# Mutational analysis of a nanobody modelled against a CdiI immunity protein

## The starting interface

The starting design was a 121-residue nanobody (VHH) that sat against helices and adjoining loops of a CdiI immunity protein domain-containing protein from Cytophagales. All structures and binding effects described here were computed, and none was measured.

Target sequence: MSLEEQHPSLFQFFAGYFPEADLDGLTDVEVVADFKKKNPQQVVQETQTALKKIPKEDSVLQEIANEANRYFETTEDAWQWVQMIRVELEK

Starting nanobody: QVQLVETGGGSVQAGDSLTLSCAASERTDDLLILGWYRQVPGKEREPVAALYTYTDSTNYADSVEGRFTISRDNAKNTMYLRMSSLKPEDTAVYYCAALKEFRPRLRFDYWGQGTQVTVSS

A model of the two together, with the target as the first chain:
């Protein structure tokens, strides 16, 4: 199953907020802060919960990266990027 | 601008240990990835070790795993590469590197000038 089918809130989060962030002058950390400011707590918490379920598997991580328009050479870099996003979301 | 300066290189014998230091001009807490690369003349730089600051986890090239350790001291804004059981094959110029923001297609923004490590048999 795709990210959109399994975790529609994550799909909307990554595909909706990240692909053009640099055109808006935002870092990824700032995108997360903006998402938290603009969305109800229930939506933020839903996104947090779904993100915790993401396995350290290259196919899943590359799908997330692709939806966010990000490129990582290694599974480990992609995983660490996702962990940064999760930590910032939980602040 | 993050400036990185390596120290601690030198000549040692096979089996010896050596620790490289990399002083950063900014707080290491503000950096996302800290790394060490090495380069033998005529070859491309190759990754040696990385430290991911959000999780404090590390990753190593297969050729150095179990022998090399990357670490940092945030109070000193310094990262380290502790190299043990050195082999002649470890002879190279060693570079520290840092990433401040994840960007498409770029793993590291900032690089040191390099320090030579020479391991004699």
């Amino acid at each position: 199953m795709s990210l959109e089918e399994q975790h529609p809130s994550l799909f909307q989060f990554f595909a909706g907020y990240f692909p053009e962030a640099d055109l808006d002058g935002l870092t990824d950390v700032e995108v997360v802060a903006d998402f938290k400011k603009k969305n109800p707590q229930q939506v933020v918490q839903e996104t947090q919960t779904a993100l915790k379920k993401i396995p350290k598997e290259d196919s899943v991580l590359q799908e997330i990266a692709n939806e966010a328009n990000r490129y990582f050479e290694t599974t480990e870099d992609a995983w660490q990027w996702v962990q940064m996003i999760r930590v910032e979301l939980e602040k | 601008q993050v400036q990185l300066v390596e120290t601690g290189g030198g000549s040692v014998q096979a089996g010896d240990s050596l620790t490289l230091s990399c002083a950063a001009s900014e707080r290491t807490d503000d950096l996302l990835i800290l790394g060490w690369y090495r380069q033998v003349p005529g070859k491309e730089r190759e990754p040696v070790a990385a430290l991911y600051t959000y999780t404090d986890s590390t990753n190593y090239a297969d050729s150095v795993e179990g022998r090399f350790t990357i670490s940092r001291d945030n109070a000193k804004n310094t990262m380290y590469l502790r190299m043990s059981s050195l082999k002649p094959e470890d002879t190279a110029v060693y570079y520290c590197a840092a990433l401040k923001e994840f960007r498409p297609r770029l793993r590291f923004d900032y690089w040191g000038q390099g320090t030579q490590v020479t391991v004699s048999s």

Residues are numbered sequentially along each chain, without an antibody numbering scheme.

In the binder's CDR2 loop, Tyr52 lay against target Glu76 and Gln80 and hydrogen-bonded to Asp77. Binder Tyr54 rested on target Met84, Val87 and Glu88 and hydrogen-bonded to Glu88, while binder Thr55 and Ser57 both hydrogen-bonded to target Gln80. From CDR1, Leu32 reached target Met84. In CDR3, Glu101 touched target Thr27, Phe102 sat against target Phe72, Trp81 and Met84, and Arg107 formed a salt bridge with target Asp77.

Each step mutated the running best, initially this design, and was compared with it.

## CDR3 at the aromatic patch

In step 1, the p.Phe102Tyr variant was predicted to be a better binder than the starting design. The tyrosine met the same target residues as the phenylalanine: Phe72, Trp81 and Met84. An aromatic ring suits such a hydrophobic patch, but the contacts did not reveal why the added hydroxyl helped. The mutation was carried forward.

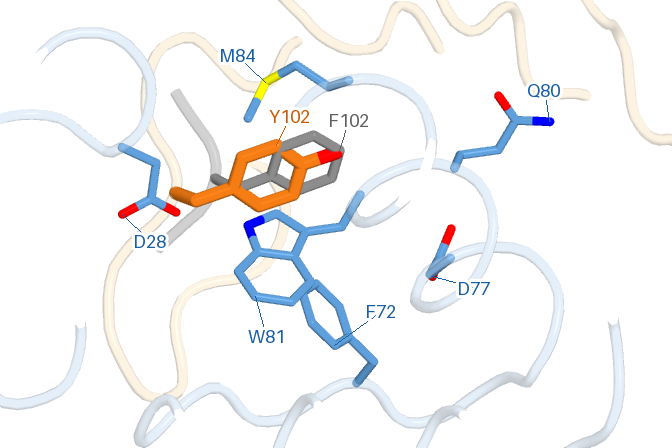
Binder p.Phe102Tyr near target Phe72, Trp81 and Met84, with the old side chain gray, the new one orange and target residues blue. The close-ups each come from a single predicted structure, whose polar contacts are dashed; some don't hold up in repeat predictions, and the text doesn't count them.

## CDR2 at target Met84, Val87 and Glu88

In step 2, p.Tyr54Trp sharply reduced predicted binding. Tyrosine had covered target Met84 and Val87 while hydrogen-bonding to Glu88, whereas the variant could not be placed reliably on the target. The larger indole may have fitted poorly, and its hydrogen-bond donor points in a different direction.

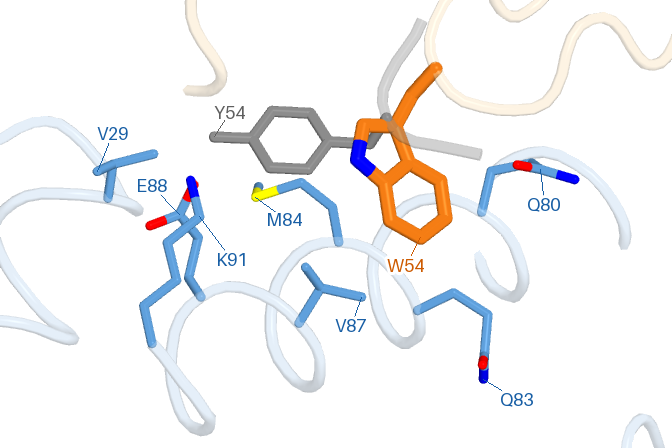
Binder p.Tyr54Trp with target Met84, Val87 and Glu88.

Set against the running best, p.Tyr54Phe (step 3) was computed to be far worse, and no dependable binding mode emerged. Phenylalanine keeps the ring and lacks only the hydroxyl, which suggested that the hydrogen bond to target Glu88 was important.

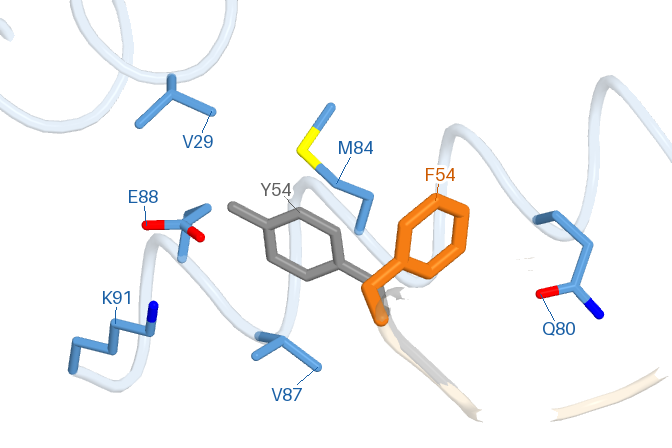
Binder p.Tyr54Phe with target Met84, Val87 and Glu88.

In step 4, p.Tyr54Met yielded a binder expected to grip the target far less firmly than the running best. Its position on the target was uncertain. Methionine is compatible with hydrophobic neighbours such as target Met84 and Val87, but it offers neither a rigid ring nor a donor for Glu88.

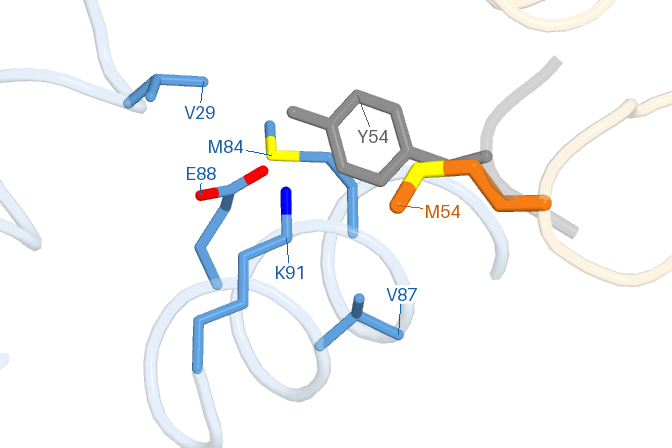
Binder p.Tyr54Met with target Val29, Met84, Val87 and Glu88.

The p.Tyr54Ile/p.Thr55Ser variant of step 5 was modelled as a far worse binder, with no convincing complex. Serine retains a hydroxyl like the one with which Thr55 had engaged target Gln80, whereas isoleucine has none for Glu88. Loss of the tyrosine was a plausible cause, although the mutations were not separated. The running best still carried only p.Phe102Tyr.

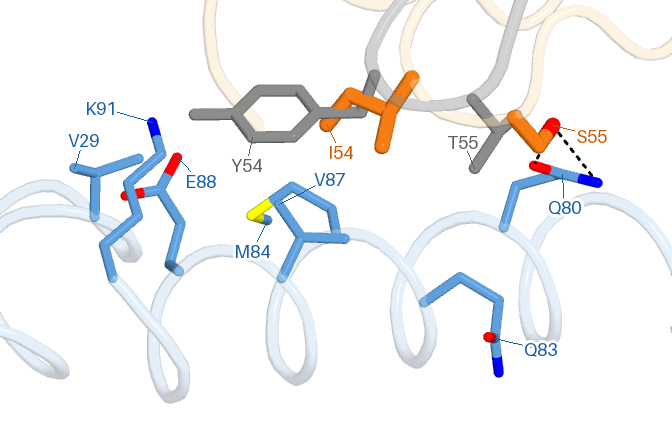
Binder p.Tyr54Ile/p.Thr55Ser with target Gln80, Gln83, Met84 and Glu88.

## CDR3 along the target loop at Tyr71

In step 6, p.Arg105Tyr boosted predicted binding and was retained. Both side chains lay against target Tyr71, but a ring may have matched that aromatic surface better than a flexible, charged chain. Binder Tyr102 also changed partners, leaving target Trp81 and Met84 to touch Arg70 and hydrogen-bond to the backbone of Tyr71. Either change could have contributed.

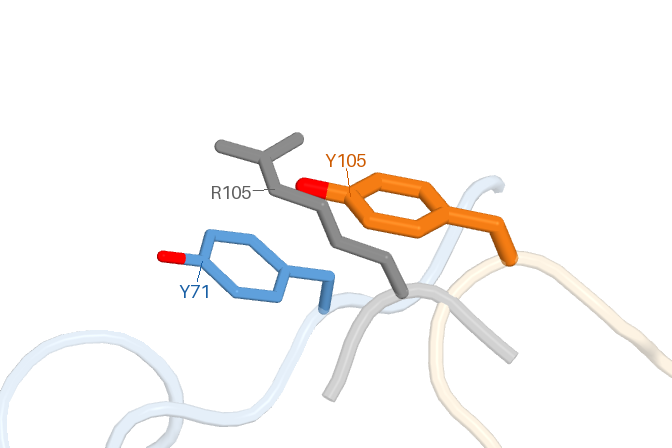
Binder p.Arg105Tyr beside target Tyr71.

Relative to this new running best, p.Tyr102Lys/p.Tyr105Pro (step 7) was predicted to be far worse. The mutations removed the rings that had engaged target Arg70, Tyr71 and Phe72, and no reliable placement remained. A charge beside a hydrophobic patch, a backbone constrained by proline, or both could have been responsible.

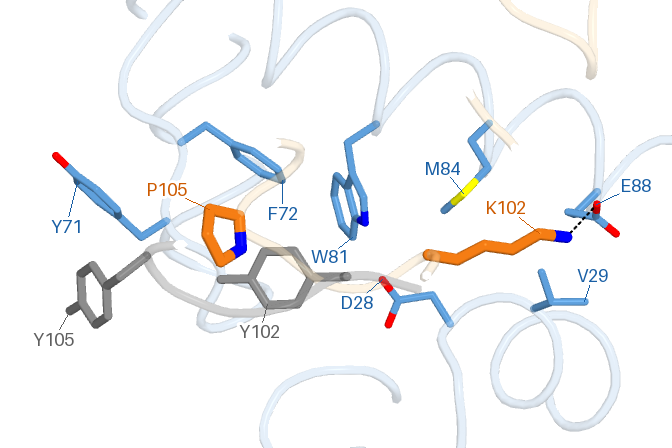
Binder p.Tyr102Lys/p.Tyr105Pro with target Tyr71, Phe72, Trp81 and Met84.

## CDR2 along the target helix, and the Thr27 contact

In step 8, p.Tyr52Phe/p.Glu101Trp gave a binder with a much weaker predicted grip. Phenylalanine lacked the hydroxyl for bonding to target Asp77, while tryptophan added bulk where binder Glu101 had met target Thr27. The modelled complex was uncertain, and the loss could not be assigned to either mutation.

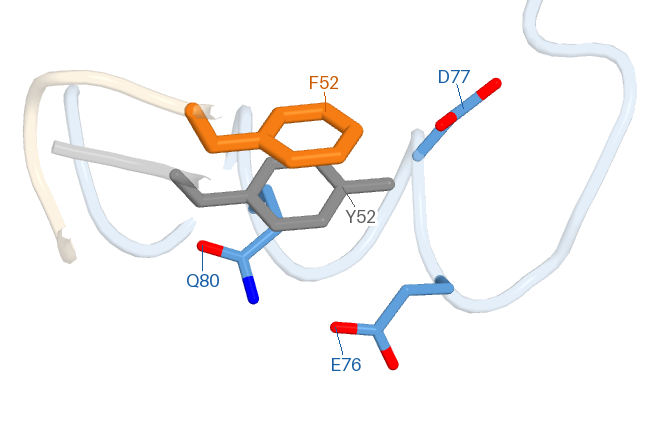
Binder p.Tyr52Phe with target Glu76, Asp77 and Gln80.

The p.Tyr52Asn variant of step 9 was computed to bind far worse than the running best and had no well-defined binding mode. Although polar, asparagine was probably too short to span target Glu76 and Gln80 and reach Asp77 as tyrosine had.

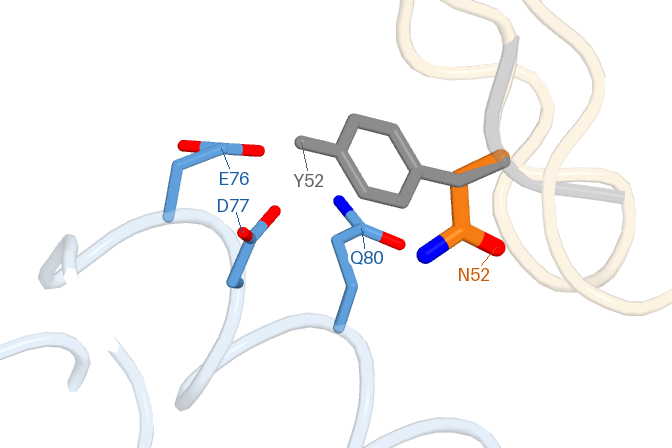
Binder p.Tyr52Asn, overlaid on the earlier design's pose, with target Glu76, Asp77 and Gln80.

Step 10 repeated p.Tyr54Phe, now in the binder carrying Tyr105, and predicted binding fell steeply. The variant again lacked a trustworthy placement. The improved CDR3 apparently could not compensate for losing the hydrogen bond to target Glu88.

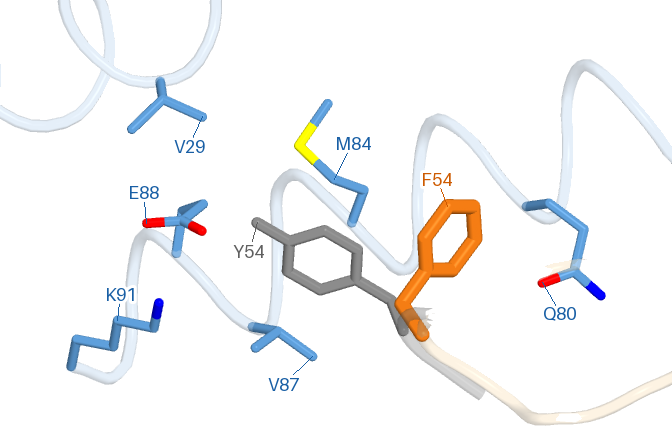
Binder p.Tyr54Phe with target Gln80, Met84, Val87 and Glu88.

Compared with the running best, p.Tyr52Asn/p.Ser57Leu (step 11) was predicted to be far worse. Binder Ser57 by then only grazed target Glu76 and Gln80, and the variant complex was too uncertain to show what leucine did there. Since p.Tyr52Asn alone had caused a large loss, the result showed only that leucine did not rescue it.

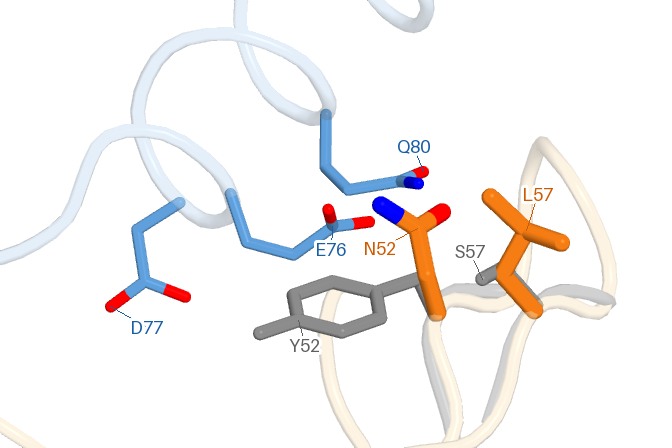
Binder p.Tyr52Asn/p.Ser57Leu, overlaid on the earlier design's pose, with target Glu76, Asp77 and Gln80.

In step 12, p.Tyr54Asn produced a binder expected to hold the target much less firmly, with no credible bound arrangement. Asparagine can donate a hydrogen bond, but it probably lacked both the reach to target Glu88 and the surface to cover Met84 and Val87.

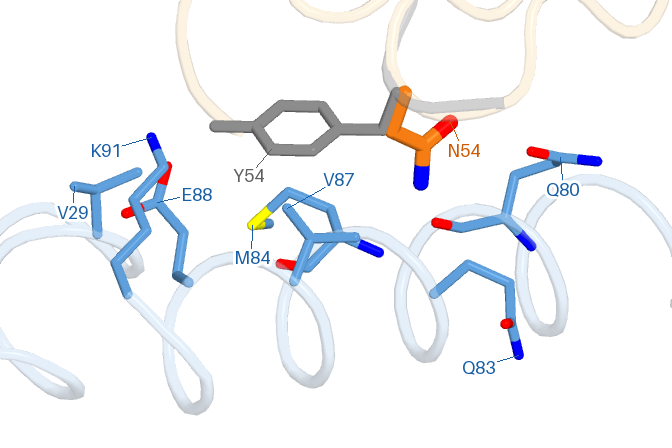
Binder p.Tyr54Asn, overlaid on the earlier design's pose, with target Met84, Val87 and Glu88.

## CDR3 at target Tyr71 and Phe72

In step 13, the p.Tyr105Gly variant was modelled as a worse binder than the running best. Glycine hardly reached target Tyr71, and binder Tyr102 returned to target Trp81 and Met84, giving up Arg70 and the Tyr71 backbone bond. Lost ring packing and a more flexible loop were plausible explanations.

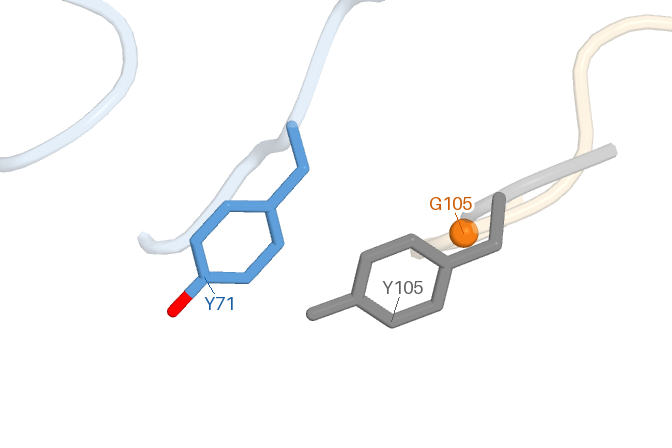
Binder p.Tyr105Gly beside target Tyr71.

In step 14, p.Tyr102His/p.Tyr105Phe greatly reduced computed binding. His102 lay against target Phe72 and Trp81 without the Arg70 contact or the Tyr71 backbone bond, and Phe105 only brushed target Tyr71. Rings alone therefore seemed insufficient, although each mutation's share was unresolved. Both tyrosines were kept.

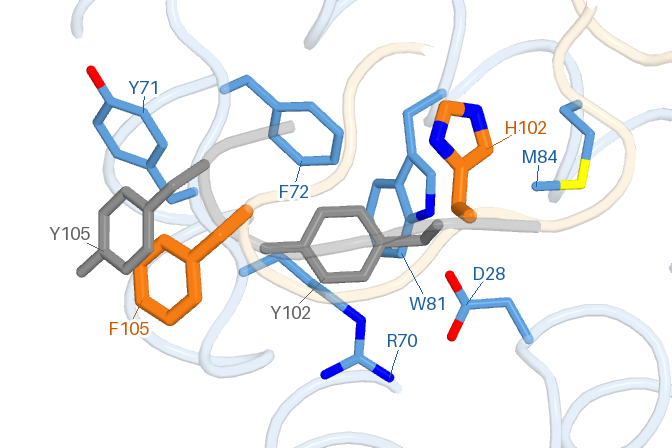
Binder p.Tyr102His/p.Tyr105Phe with target Arg70, Tyr71, Phe72 and Trp81.

## CDR1 and CDR2 around target Gln80 and Met84

Against the running best, p.Leu32Arg (step 15) was predicted to be about equivalent and was not adopted. Arginine lay against target Met84, which leucine by then scarcely touched. Binder Ser57 regained its bond to target Gln80, and binder Asn59 met target Glu76. These gains may have been offset elsewhere: binder Glu101 approached the like-charged target Asp28, Thr55 lost target Gln83, and Tyr102 lost target Arg70 and the Tyr71 backbone bond.

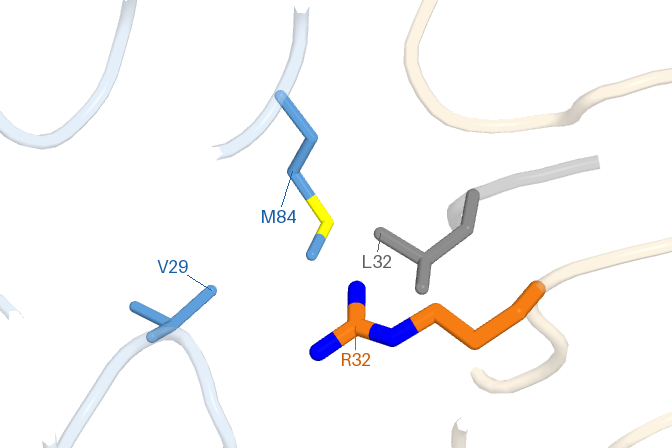
Binder p.Leu32Arg with target Val29 and Met84.

In step 16, p.Leu32Ile/p.Ser57Asp yielded a binder predicted to grip far more firmly, and it became the running best. Ile32 settled against target Met84, a suitable hydrophobic partner, and Asp57 hydrogen-bonded to target Gln80 despite the nearby negative charge of Glu76. Binder Tyr102 exchanged target Arg70 and its Tyr71 bond for Trp81 and Met84, while binder Pro104 gained a backbone-to-backbone hydrogen bond with target Tyr71. Binder Arg107 lost its salt bridge to target Asp77.

Neither mutation could be credited alone. Similar contacts with Met84 and Gln80 had brought no net gain in step 15, so the benefit may have depended on the fit of the whole interface.

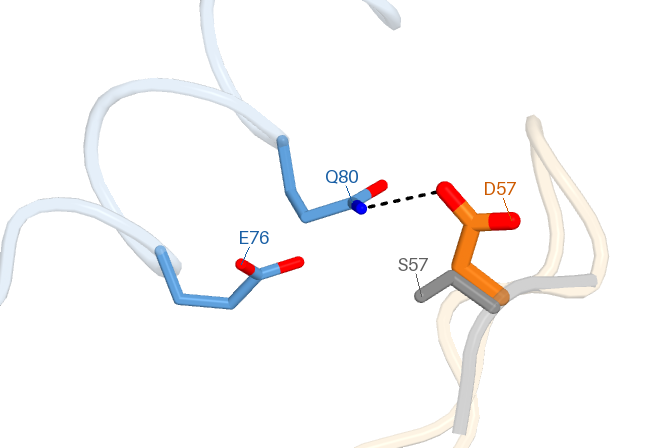
Binder p.Ser57Asp with target Glu76 and Gln80.

The p.Tyr54Gly variant of step 17 was computed to be a far worse binder and was discarded. Glycine left no side chain to cover target Met84 and Val87 or bond to Glu88, which probably explained why the nanobody could not be positioned with confidence.

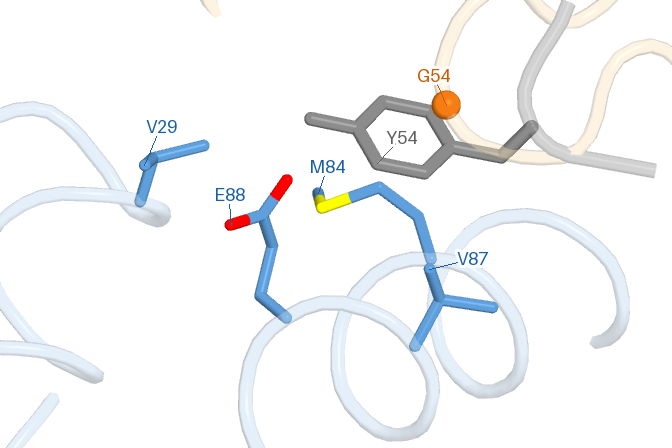
Binder p.Tyr54Gly with target Val29, Met84, Val87 and Glu88.

## The resulting interface

The best design overall came from step 16 and carried p.Leu32Ile/p.Ser57Asp/p.Phe102Tyr/p.Arg105Tyr. It was predicted to bind far better than the starting design, and its interface was modelled with confidence.

Final nanobody: QVQLVETGGGSVQAGDSLTLSCAASERTDDLIILGWYRQVPGKEREPVAALYTYTDDTNYADSVEGRFTISRDNAKNTMYLRMSSLKPEDTAVYYCAALKEYRPYLRFDYWGQGTQVTVSS

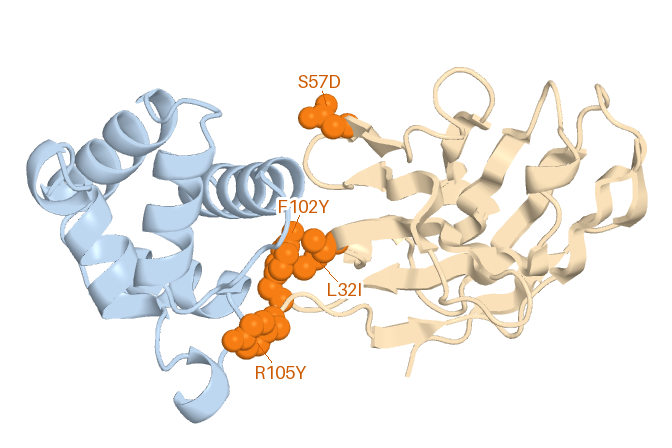
The whole final complex, with the target pale blue, the binder pale orange and side chains that differ from the start as orange spheres.

The predictions favored tyrosines at binder positions 52 and 54, each laying a ring on the target helix and offering a hydroxyl to a carboxylate, Asp77 and Glu88 respectively. In CDR3 they favored tyrosine at 102, against target Phe72, Trp81 and Met84, and at 105, against target Tyr71. A hydrophobic isoleucine at 32 for target Met84 and a hydrogen-bond-accepting aspartate at 57 for target Gln80 were favored as a pair. Binder Thr55, Asn59, Glu101, Pro104 and Leu106 supplied further contacts whose individual value was not tested.

The predictions most consistently disfavored replacing Tyr54, even with phenylalanine. They also argued against shortening Tyr52 to asparagine, removing the side chain at 105, and exchanging both CDR3 tyrosines for either of the pairs tried.